# Nanobody design against a heavy metal transporter

Our target is a heavy metal transporter from Pseudomonadota, possibly a single domain of it.

Target sequence: MTTFNVNDMTCGHCQKVISQAFATQLPQAVVTIDLAKHQVTVEGVTAEQAQEVIKEEGYTPELAV

Starting nanobody, numbered sequentially along the chain: QVQLQESGGGLVQAGGSLRLSCAASGSISSRKTAGWYRQAPGKQRELVAAIYSSGRIIYANSVKGRFTISRDNAANTVYLQMNSLKPEDTAVYYCNVRERLSKGYADDYWGQGTQVTVSS

This is the structural model for those sequences.
């Protein structure tokens, strides 16, 4: 289970795009998005795979502490 | 701005190999994401493999260890080497190139598709 801070994910469109990207590219991933905290939590895939999916949609993921 | 032409599809027996090529009419810079998708009859189009702009590669779980994606930027060509083919790999294979416009917005360019049929 890996949590990313995605501080440039600020709107519902951002959340929708990121959710759809995982559904298309890594469908085995379990994804939870907290728009208010700007966080994406991913299970079932590697952190590197998840990070690349978020980056590909134009966002800036940072591994949360 | 990018036109894509797939080739290399065909009929092959299970266990065989095929190499798909996707020639681009415009530049496929290493800064763009390139990939292969497939669509079997009655199913939605699914990702097979992608080379992201970062250079990182992702494969669908069903093809890991059997398929290899590569890119030749000098030739403006993306390849998919398919080994150990199975009947369930039967589909139309589409080349895709993505150009990022802004956060959450991109242009997708698609080829016409090339048929791959794997007989048992």
């Amino acid at each position: 289970m890996t949590t990313f801070n995605v501080n440039d994910m600020t709107c519902g469109h951002c959340q929708k795009v990121i959710s759809q990207a995982f559904a298309t590219q890594l469908p085995q991933a379990v994804v939870t998005i907290d728009l208010a905290k700007h966080q994406v939590t991913v299970e079932g895939v590697t952190a590197e795979q998840a990070q690349e999916v978020i980056k590909e949609e134009g966002y800036t993921p940072e591994l949360a502490v | 701005q990018v036109q894509l032409q797939e080739s290399g599809g065909g009929l092959v027996q299970a266990g065989g190999s095929l190499r798909l090529s996707c020639a681009a009419s415009g530049s496929i810079s290493s800064r763009k994401t390139a990939g292969w998708y497939r669509q079997a009859p009655g199913k939605q189009r699914e990702l097979v493999a992608a080379i992201y702009s970062s250079g990182r590669i992702i494969y669908a779980n069903s093809v890991k260890g059997r398929f290899t994606i590569s890119r030749d930027n000098a030739a403006n060509t993306v390849y998919l080497q398919m080994n150990s083919l199975k009947p369930e790999d039967t589909a139309v294979y589409y080349c895709n190139v993505r150009e990022r416009l802004s956060k959450g917005y991109a242009d997708d360019y698609w080829g016409q598709g090339t048929q791959v049929t794997v007989s048992s």

The structures are computed, and every effect on binding we discuss comes from a calculation rather than an experiment.

## 1. G104P

We begin with G104P, in the binder's CDR3 loop, and the modelled interaction gets weaker. Proline restricts a backbone that glycine leaves flexible. However, neither design settles convincingly on the target, so the comparison is tentative and contacts cannot explain it. The starting design remains our template, the best so far.

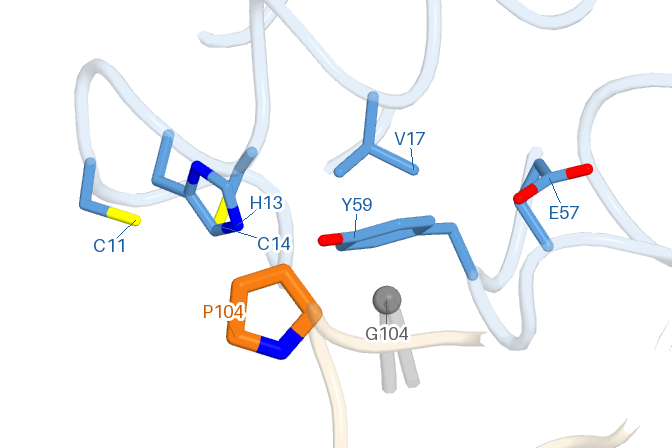
G104P near target His13, Val17 and Glu57, with the old side chain gray, the new one orange and target residues blue. The close-ups each come from a single predicted structure, whose polar contacts are dashed; the description keeps to bonds found in a majority of the models.

## 2. T33S

Next comes T33S, in CDR1, and the modelled interaction strengthens. We now have a credible pose, in which Ser33 hydrogen-bonds to Glu56 on a target helix. Serine keeps threonine's hydroxyl but lacks its methyl branch, which may let it fit more easily beside that carboxylate. This candidate becomes the template.

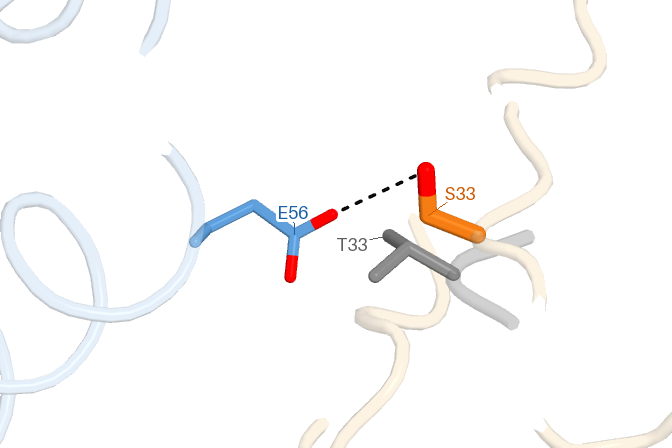
T33S beside target Glu56.

## 3. S54K, R100S, G104P and Y105H

This candidate combines S54K in CDR2 with R100S, G104P and Y105H in CDR3. The modelled interaction is much weaker, and the pose becomes unreliable.

Consider what the template has here. Ser54 hydrogen-bonds to target Glu52, Arg100 forms a salt bridge with target Glu57, and Tyr105 rests against target His13. The backbone of Gly104 hydrogen-bonds to His13 and to the backbone of Glu57. Serine cannot supply arginine's charge, and proline has no backbone NH to donate. Either could hurt, but we cannot apportion the loss. We keep the template.

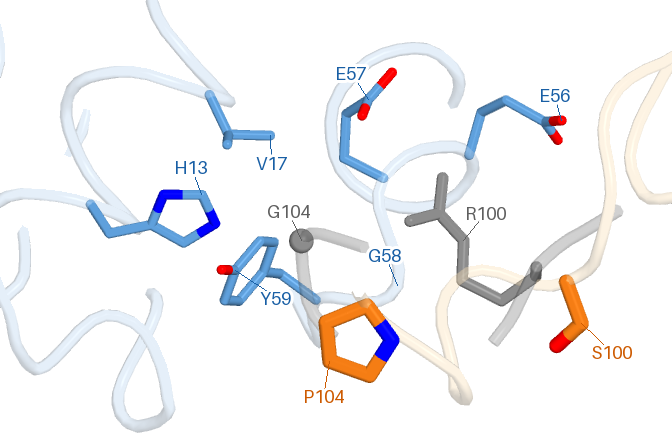
R100S and G104P, laid onto the template's pose, near target His13, Glu56 and Glu57.

## 4. Y52F, S53T, S54L and G104E

Now we make Y52F, S53T and S54L in CDR2, plus G104E in CDR3, and get a stronger modelled interaction.

Phe52 lies against target Glu52 and Glu56, as tyrosine did. Thr53 keeps serine's hydrogen bonds to Glu56 and adds packing against it. Glutamate has a nonpolar stem beneath its charged tip, so a ring or a methyl group can be a good neighbor. Leu54 gives up the bond to Glu52, and Glu104 trades glycine's backbone bonds for packing on target His13.

The pose also shifts. Binder Ser33 switches from Glu56 to target Gln25, while framework Tyr37 now touches target Thr24 and bonds to the backbone of Gln25 instead of its side chain. No single mutation can claim the gain, and all four enter the template.

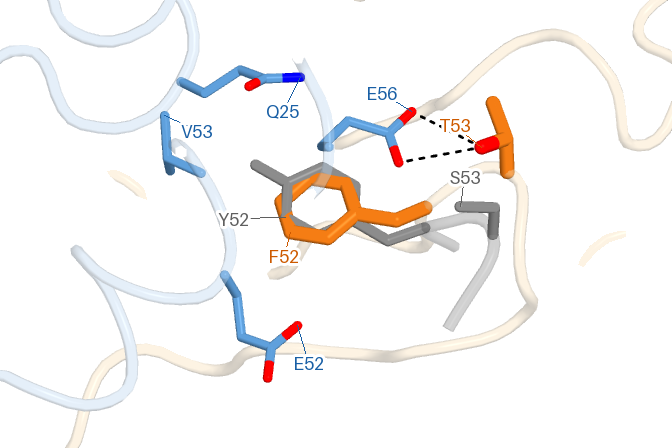
Y52F and S53T with target Gln25, Glu52, Val53 and Glu56.

## 5. F52Y, T53S, K103P and A106S

With F52Y and T53S in CDR2, and K103P and A106S in CDR3, the modelled interaction weakens sharply. No dependable pose emerges.

In the template, Lys103 only grazes target Val17 and Tyr59, and Ala106 has no lasting contact. Proline might still distort that loop, while serine at binder position 53 lacks the methyl that seems to help packing on target Glu56. The causes remain entangled, and the template stays.

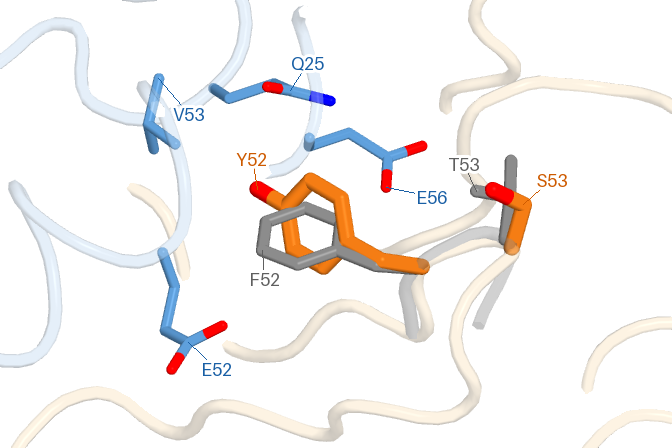
F52Y and T53S, superimposed on the template's pose, near target Glu52, Val53 and Glu56.

## 6. R56K, R100K and D108A

Here we take R56K in CDR2, with R100K and D108A in CDR3. The modelled interaction gets stronger.

Binder Arg56 paired with target Glu52 but sat close to the like charge of target Lys55. Lys56 still packs on Glu52, yet makes its salt bridge with target Glu48, and that repulsive pairing is gone. Lys100 forms a salt bridge with target Glu57, where arginine in the template bonded to the backbone. Ala108 loses aspartate's hydrogen bond to target Thr24, which binder Arg98 now packs against.

Better placement of positive charge on this acidic surface is a plausible explanation, though no mutation is tested alone. We carry all three forward.

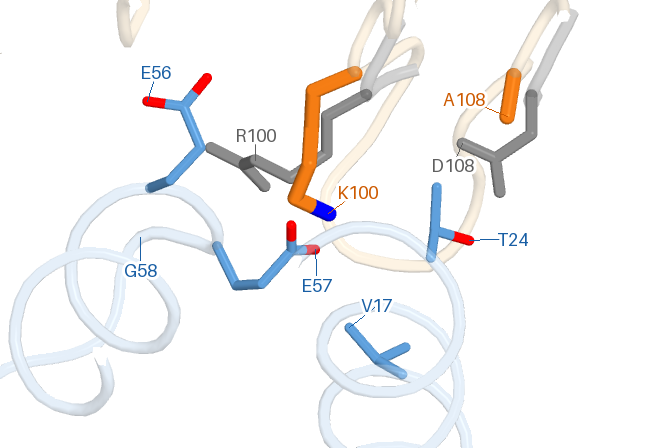
R100K and D108A with target Thr24, Glu56 and Glu57.

## 7. F52T, Y59I and A108L

F52T and Y59I in CDR2, together with A108L in CDR3, leave the modelled interaction far weaker. We no longer have a trustworthy pose.

Threonine cannot cover target Glu52 and Glu56 as the phenyl ring does. Binder Tyr59 bonds to target Gln49 through its backbone, which isoleucine could in principle also do, and Ala108 merely brushes target Thr24. Losing the ring at position 52 is therefore a reasonable suspect, but an unproven one. The template is unchanged.

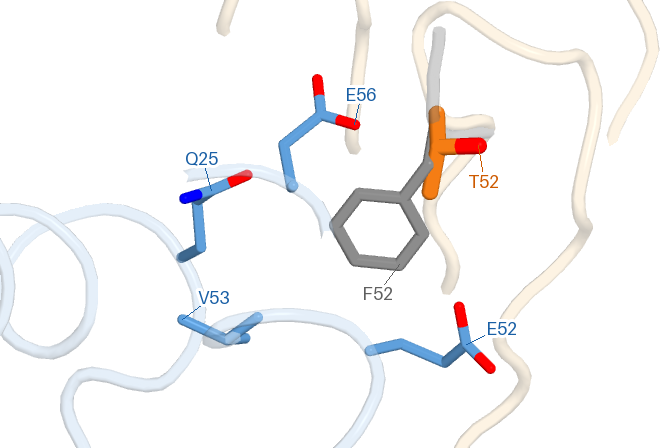
F52T, placed on the template's pose, with target Glu52, Val53 and Glu56.

## 8. F52Y, T53S, K100R and E104G

This candidate restores four earlier residues through F52Y, T53S, K100R and E104G. The modelled interaction becomes much weaker.

Yet look at what it gains. Tyr52 hydrogen-bonds to target Gln25, Arg100 bonds to the backbone of target Glu56 and Glu57, and Gly104 recovers its bonds to His13 and Glu57. Binder Lys103 even finds a salt bridge with target Asp8.

Meanwhile, Ser53 lacks threonine's packing on Glu56. In the framework, Tyr37 loses its hold on target Gln25 and Pro27, and Gln44 stops packing on target Gln28. Those losses may outweigh the new polar contacts, so extra hydrogen bonds are no guarantee. We stay with the template.

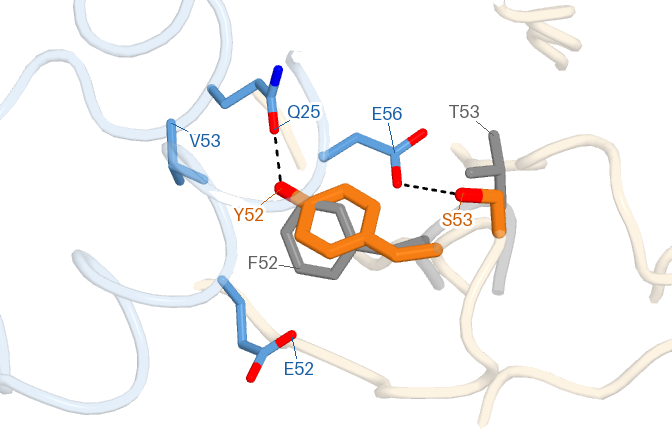
F52Y and T53S beside target Gln25, Glu52 and Glu56.

## 9. F52N

What does F52N do on its own? It greatly weakens the modelled interaction, and the binder finds no convincing placement. Asparagine is small and polar, a poor substitute for a flat ring lying across target Glu52 and Glu56. This isolated mutation suggests that the site needs nonpolar coverage, despite its charged surroundings. Phe52 stays.

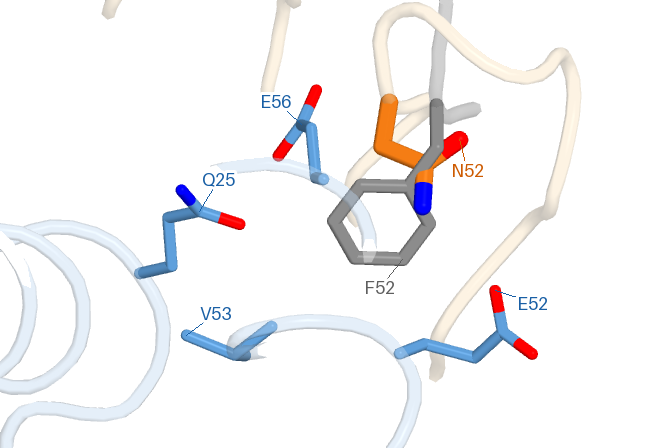
F52N near target Glu52, Val53 and Glu56.

## 10. R98L

We turn to R98L, in CDR3, and the modelled interaction is far weaker. The pose is again uncertain. In the template, Arg98 runs along target Ala21, Thr24 and Gln25 and forms a salt bridge with Glu57, linking separate helical stretches. Leucine offers nonpolar surface but has neither the reach nor the charge, which probably explains the loss. We retain arginine.

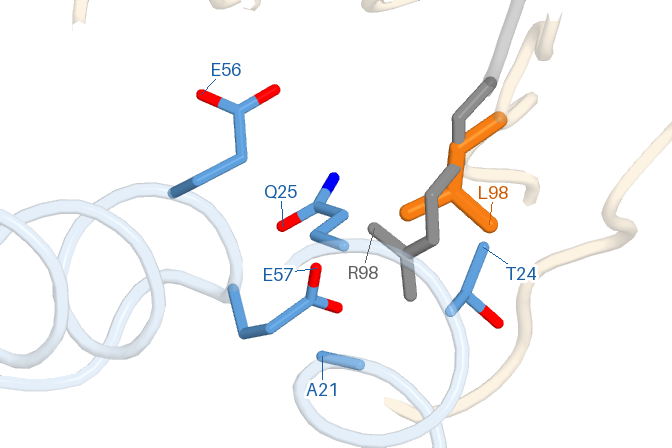
R98L with target Ala21, Thr24, Gln25 and Glu57.

## 11. F52Y, K56N, I58T and R98V

Combining F52Y, K56N and I58T in CDR2 with R98V in CDR3 weakens the modelled interaction markedly. There is no reliable pose to inspect.

Asn56 and Val98 cannot form the template's salt bridges to target Glu48 and Glu57. Thr58 also puts a hydroxyl where isoleucine packs on target Gln49 and Glu52. Given R98L, losing arginine might be enough, so we learn little about the other mutations. None is kept.

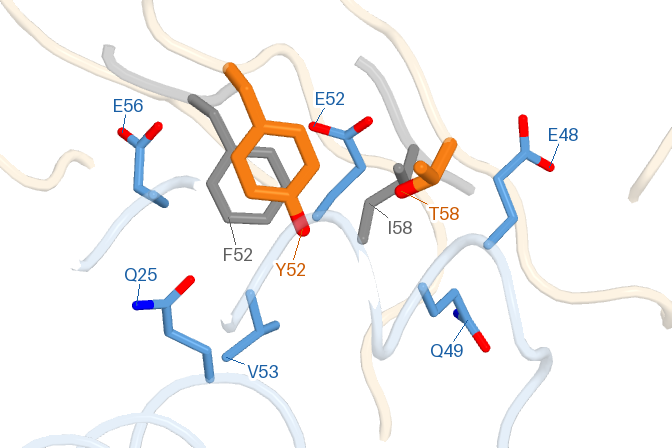
F52Y and I58T near target Gln49, Glu52 and Glu56.

## 12. S33V

Back in CDR1, S33V gives a much weaker modelled interaction. Ser33 makes only light contact with target Gln25 and Glu56, whereas valine packs against both. Binder Lys100 also gains a hydrogen bond to the backbone of target Glu57.

These contacts do not explain the drop. Valine and the original threonine are both branched at the beta carbon, though, and both fare worse than serine. We can infer that this spot may have little room for a branch. Ser33 remains.

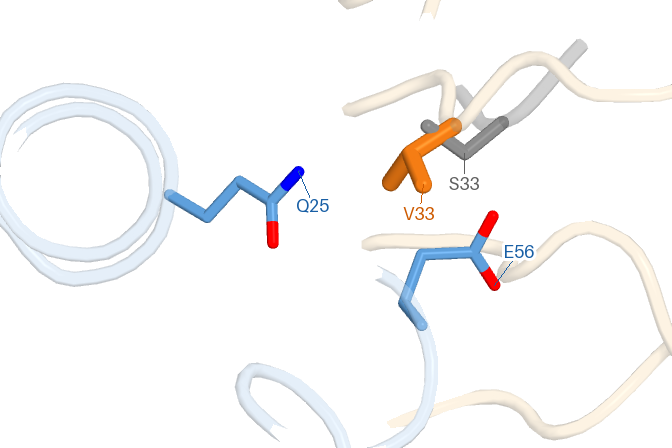
S33V with target Gln25 and Glu56.

## 13. I58V

I58V trims one carbon from a CDR2 side chain, and the modelled interaction grows stronger. Valine keeps isoleucine's packing on target Gln49 and Glu52 and also meets Glu48. Nearby, binder Leu47 now packs on Gln49, and binder Lys56 on Glu48. The smaller side chain seems to let this face of the nanobody sit closer to the helix. This is our new template.

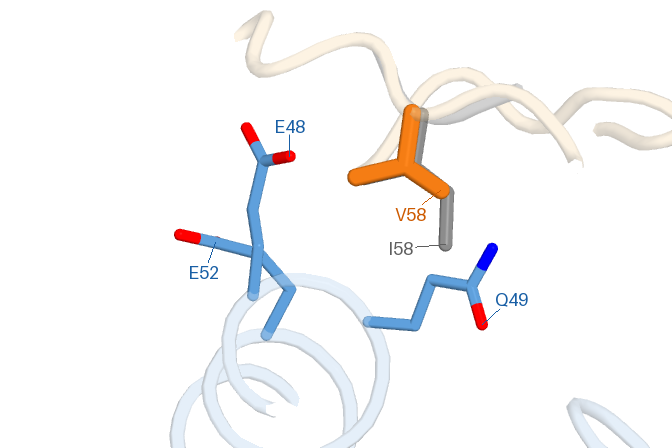
I58V against target Glu48, Gln49 and Glu52.

## 14. F52W

When we enlarge the CDR2 ring with F52W, the modelled interaction weakens substantially. In the current template, Phe52 packs on target Glu52, Val53 and Glu56. Tryptophan loses Glu56, binder Val58 loses Glu48 and Glu52, and binder Leu47 loses Gln49. The larger ring probably props the surfaces apart, so we keep phenylalanine.

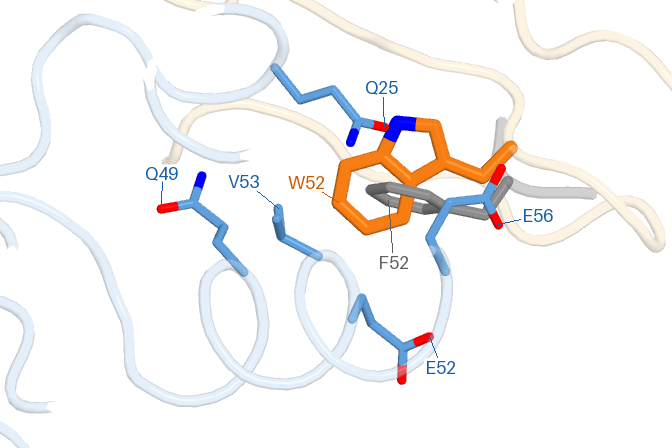
F52W among target Gln49, Glu52, Val53 and Glu56.

## 15. F52Y, T53S, K56R and K100R

F52Y, T53S, K56R and K100R return these CDR2 and CDR3 positions to their starting residues. The result is a far weaker modelled interaction, without a credible pose.

Each swap looks conservative, and the charges are preserved. But threonine's methyl beside target Glu56 is gone, and arginines replace the lysines paired with target Glu48 and Glu57. Shape apparently matters as well as charge, although we cannot say at which position. The template stands.

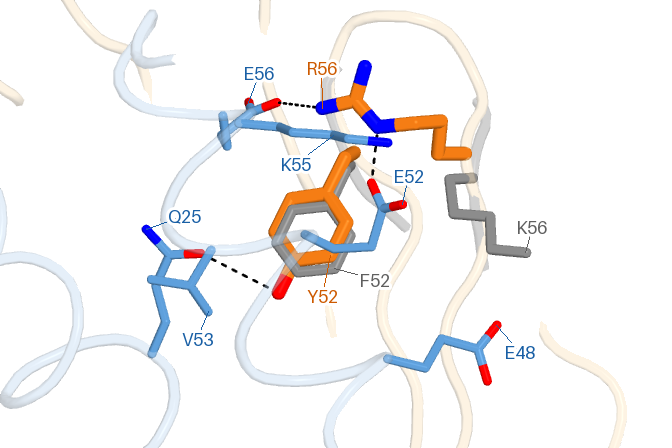
F52Y and K56R near target Glu48, Glu52, Lys55 and Glu56.

## 16. R98Q

With R98Q in CDR3, the modelled interaction gets much weaker. No well-defined pose remains. Arg98 in this template packs on target Ala21 and Gln25 and pairs with Glu57. Glutamine can hydrogen-bond, but it is shorter and neutral. Since leucine also fares badly, length and positive charge together seem to be what this site needs. We keep Arg98.

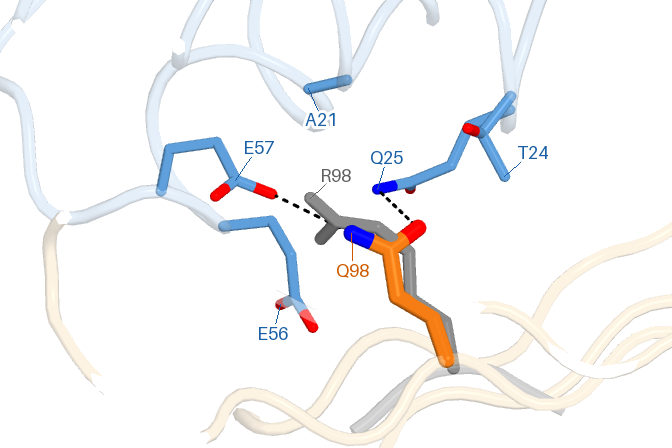
R98Q near target Ala21, Gln25 and Glu57.

## What this target wants

The best design overall is candidate 13, which carries T33S, Y52F, S53T, S54L, R56K, I58V, R100K, G104E and D108A. Its modelled interaction is far stronger than at the start, though we have only moderate confidence in the predicted interface.

Final sequence: QVQLQESGGGLVQAGGSLRLSCAASGSISSRKSAGWYRQAPGKQRELVAAIFTLGKIVYANSVKGRFTISRDNAANTVYLQMNSLKPEDTAVYYCNVREKLSKEYADAYWGQGTQVTVSS

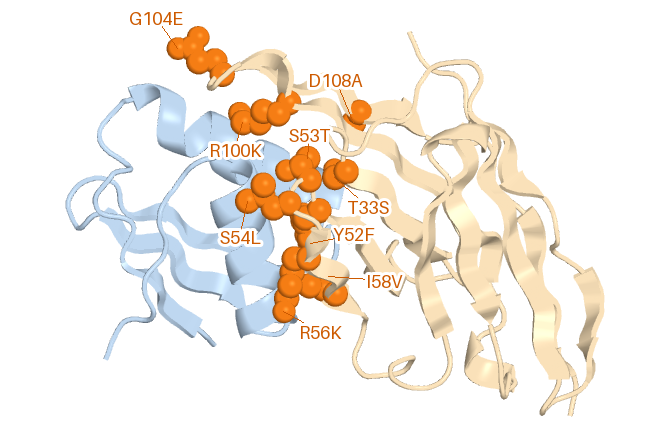
The whole final complex, with the target pale blue, the binder pale orange and side chains that differ from the start as orange spheres.

The predictions favor positive charges placed against the target's glutamates. Binder Arg98 and Lys100 pair with Glu57, while Lys56 and framework Lys64 pair with Glu48. Arg98 has the clearest support from single mutations.

Between those charges, they favor closely fitted packing: a phenyl ring at binder position 52 over target Glu52, Val53 and Glu56, and a compact valine at position 58. Threonine at position 53 supplies both hydrogen bonding and packing to Glu56, although it is never tested alone. Position 33 does best with a small serine. The framework contributes too, with Tyr37 and residues 44 to 47 holding the target from Gln25 to Gln28.

The predictions argue against branching at binder position 33, a small polar residue or an oversized ring at 52, a shorter neutral residue at 98, and combinations that gain hydrogen bonds while giving up framework contact.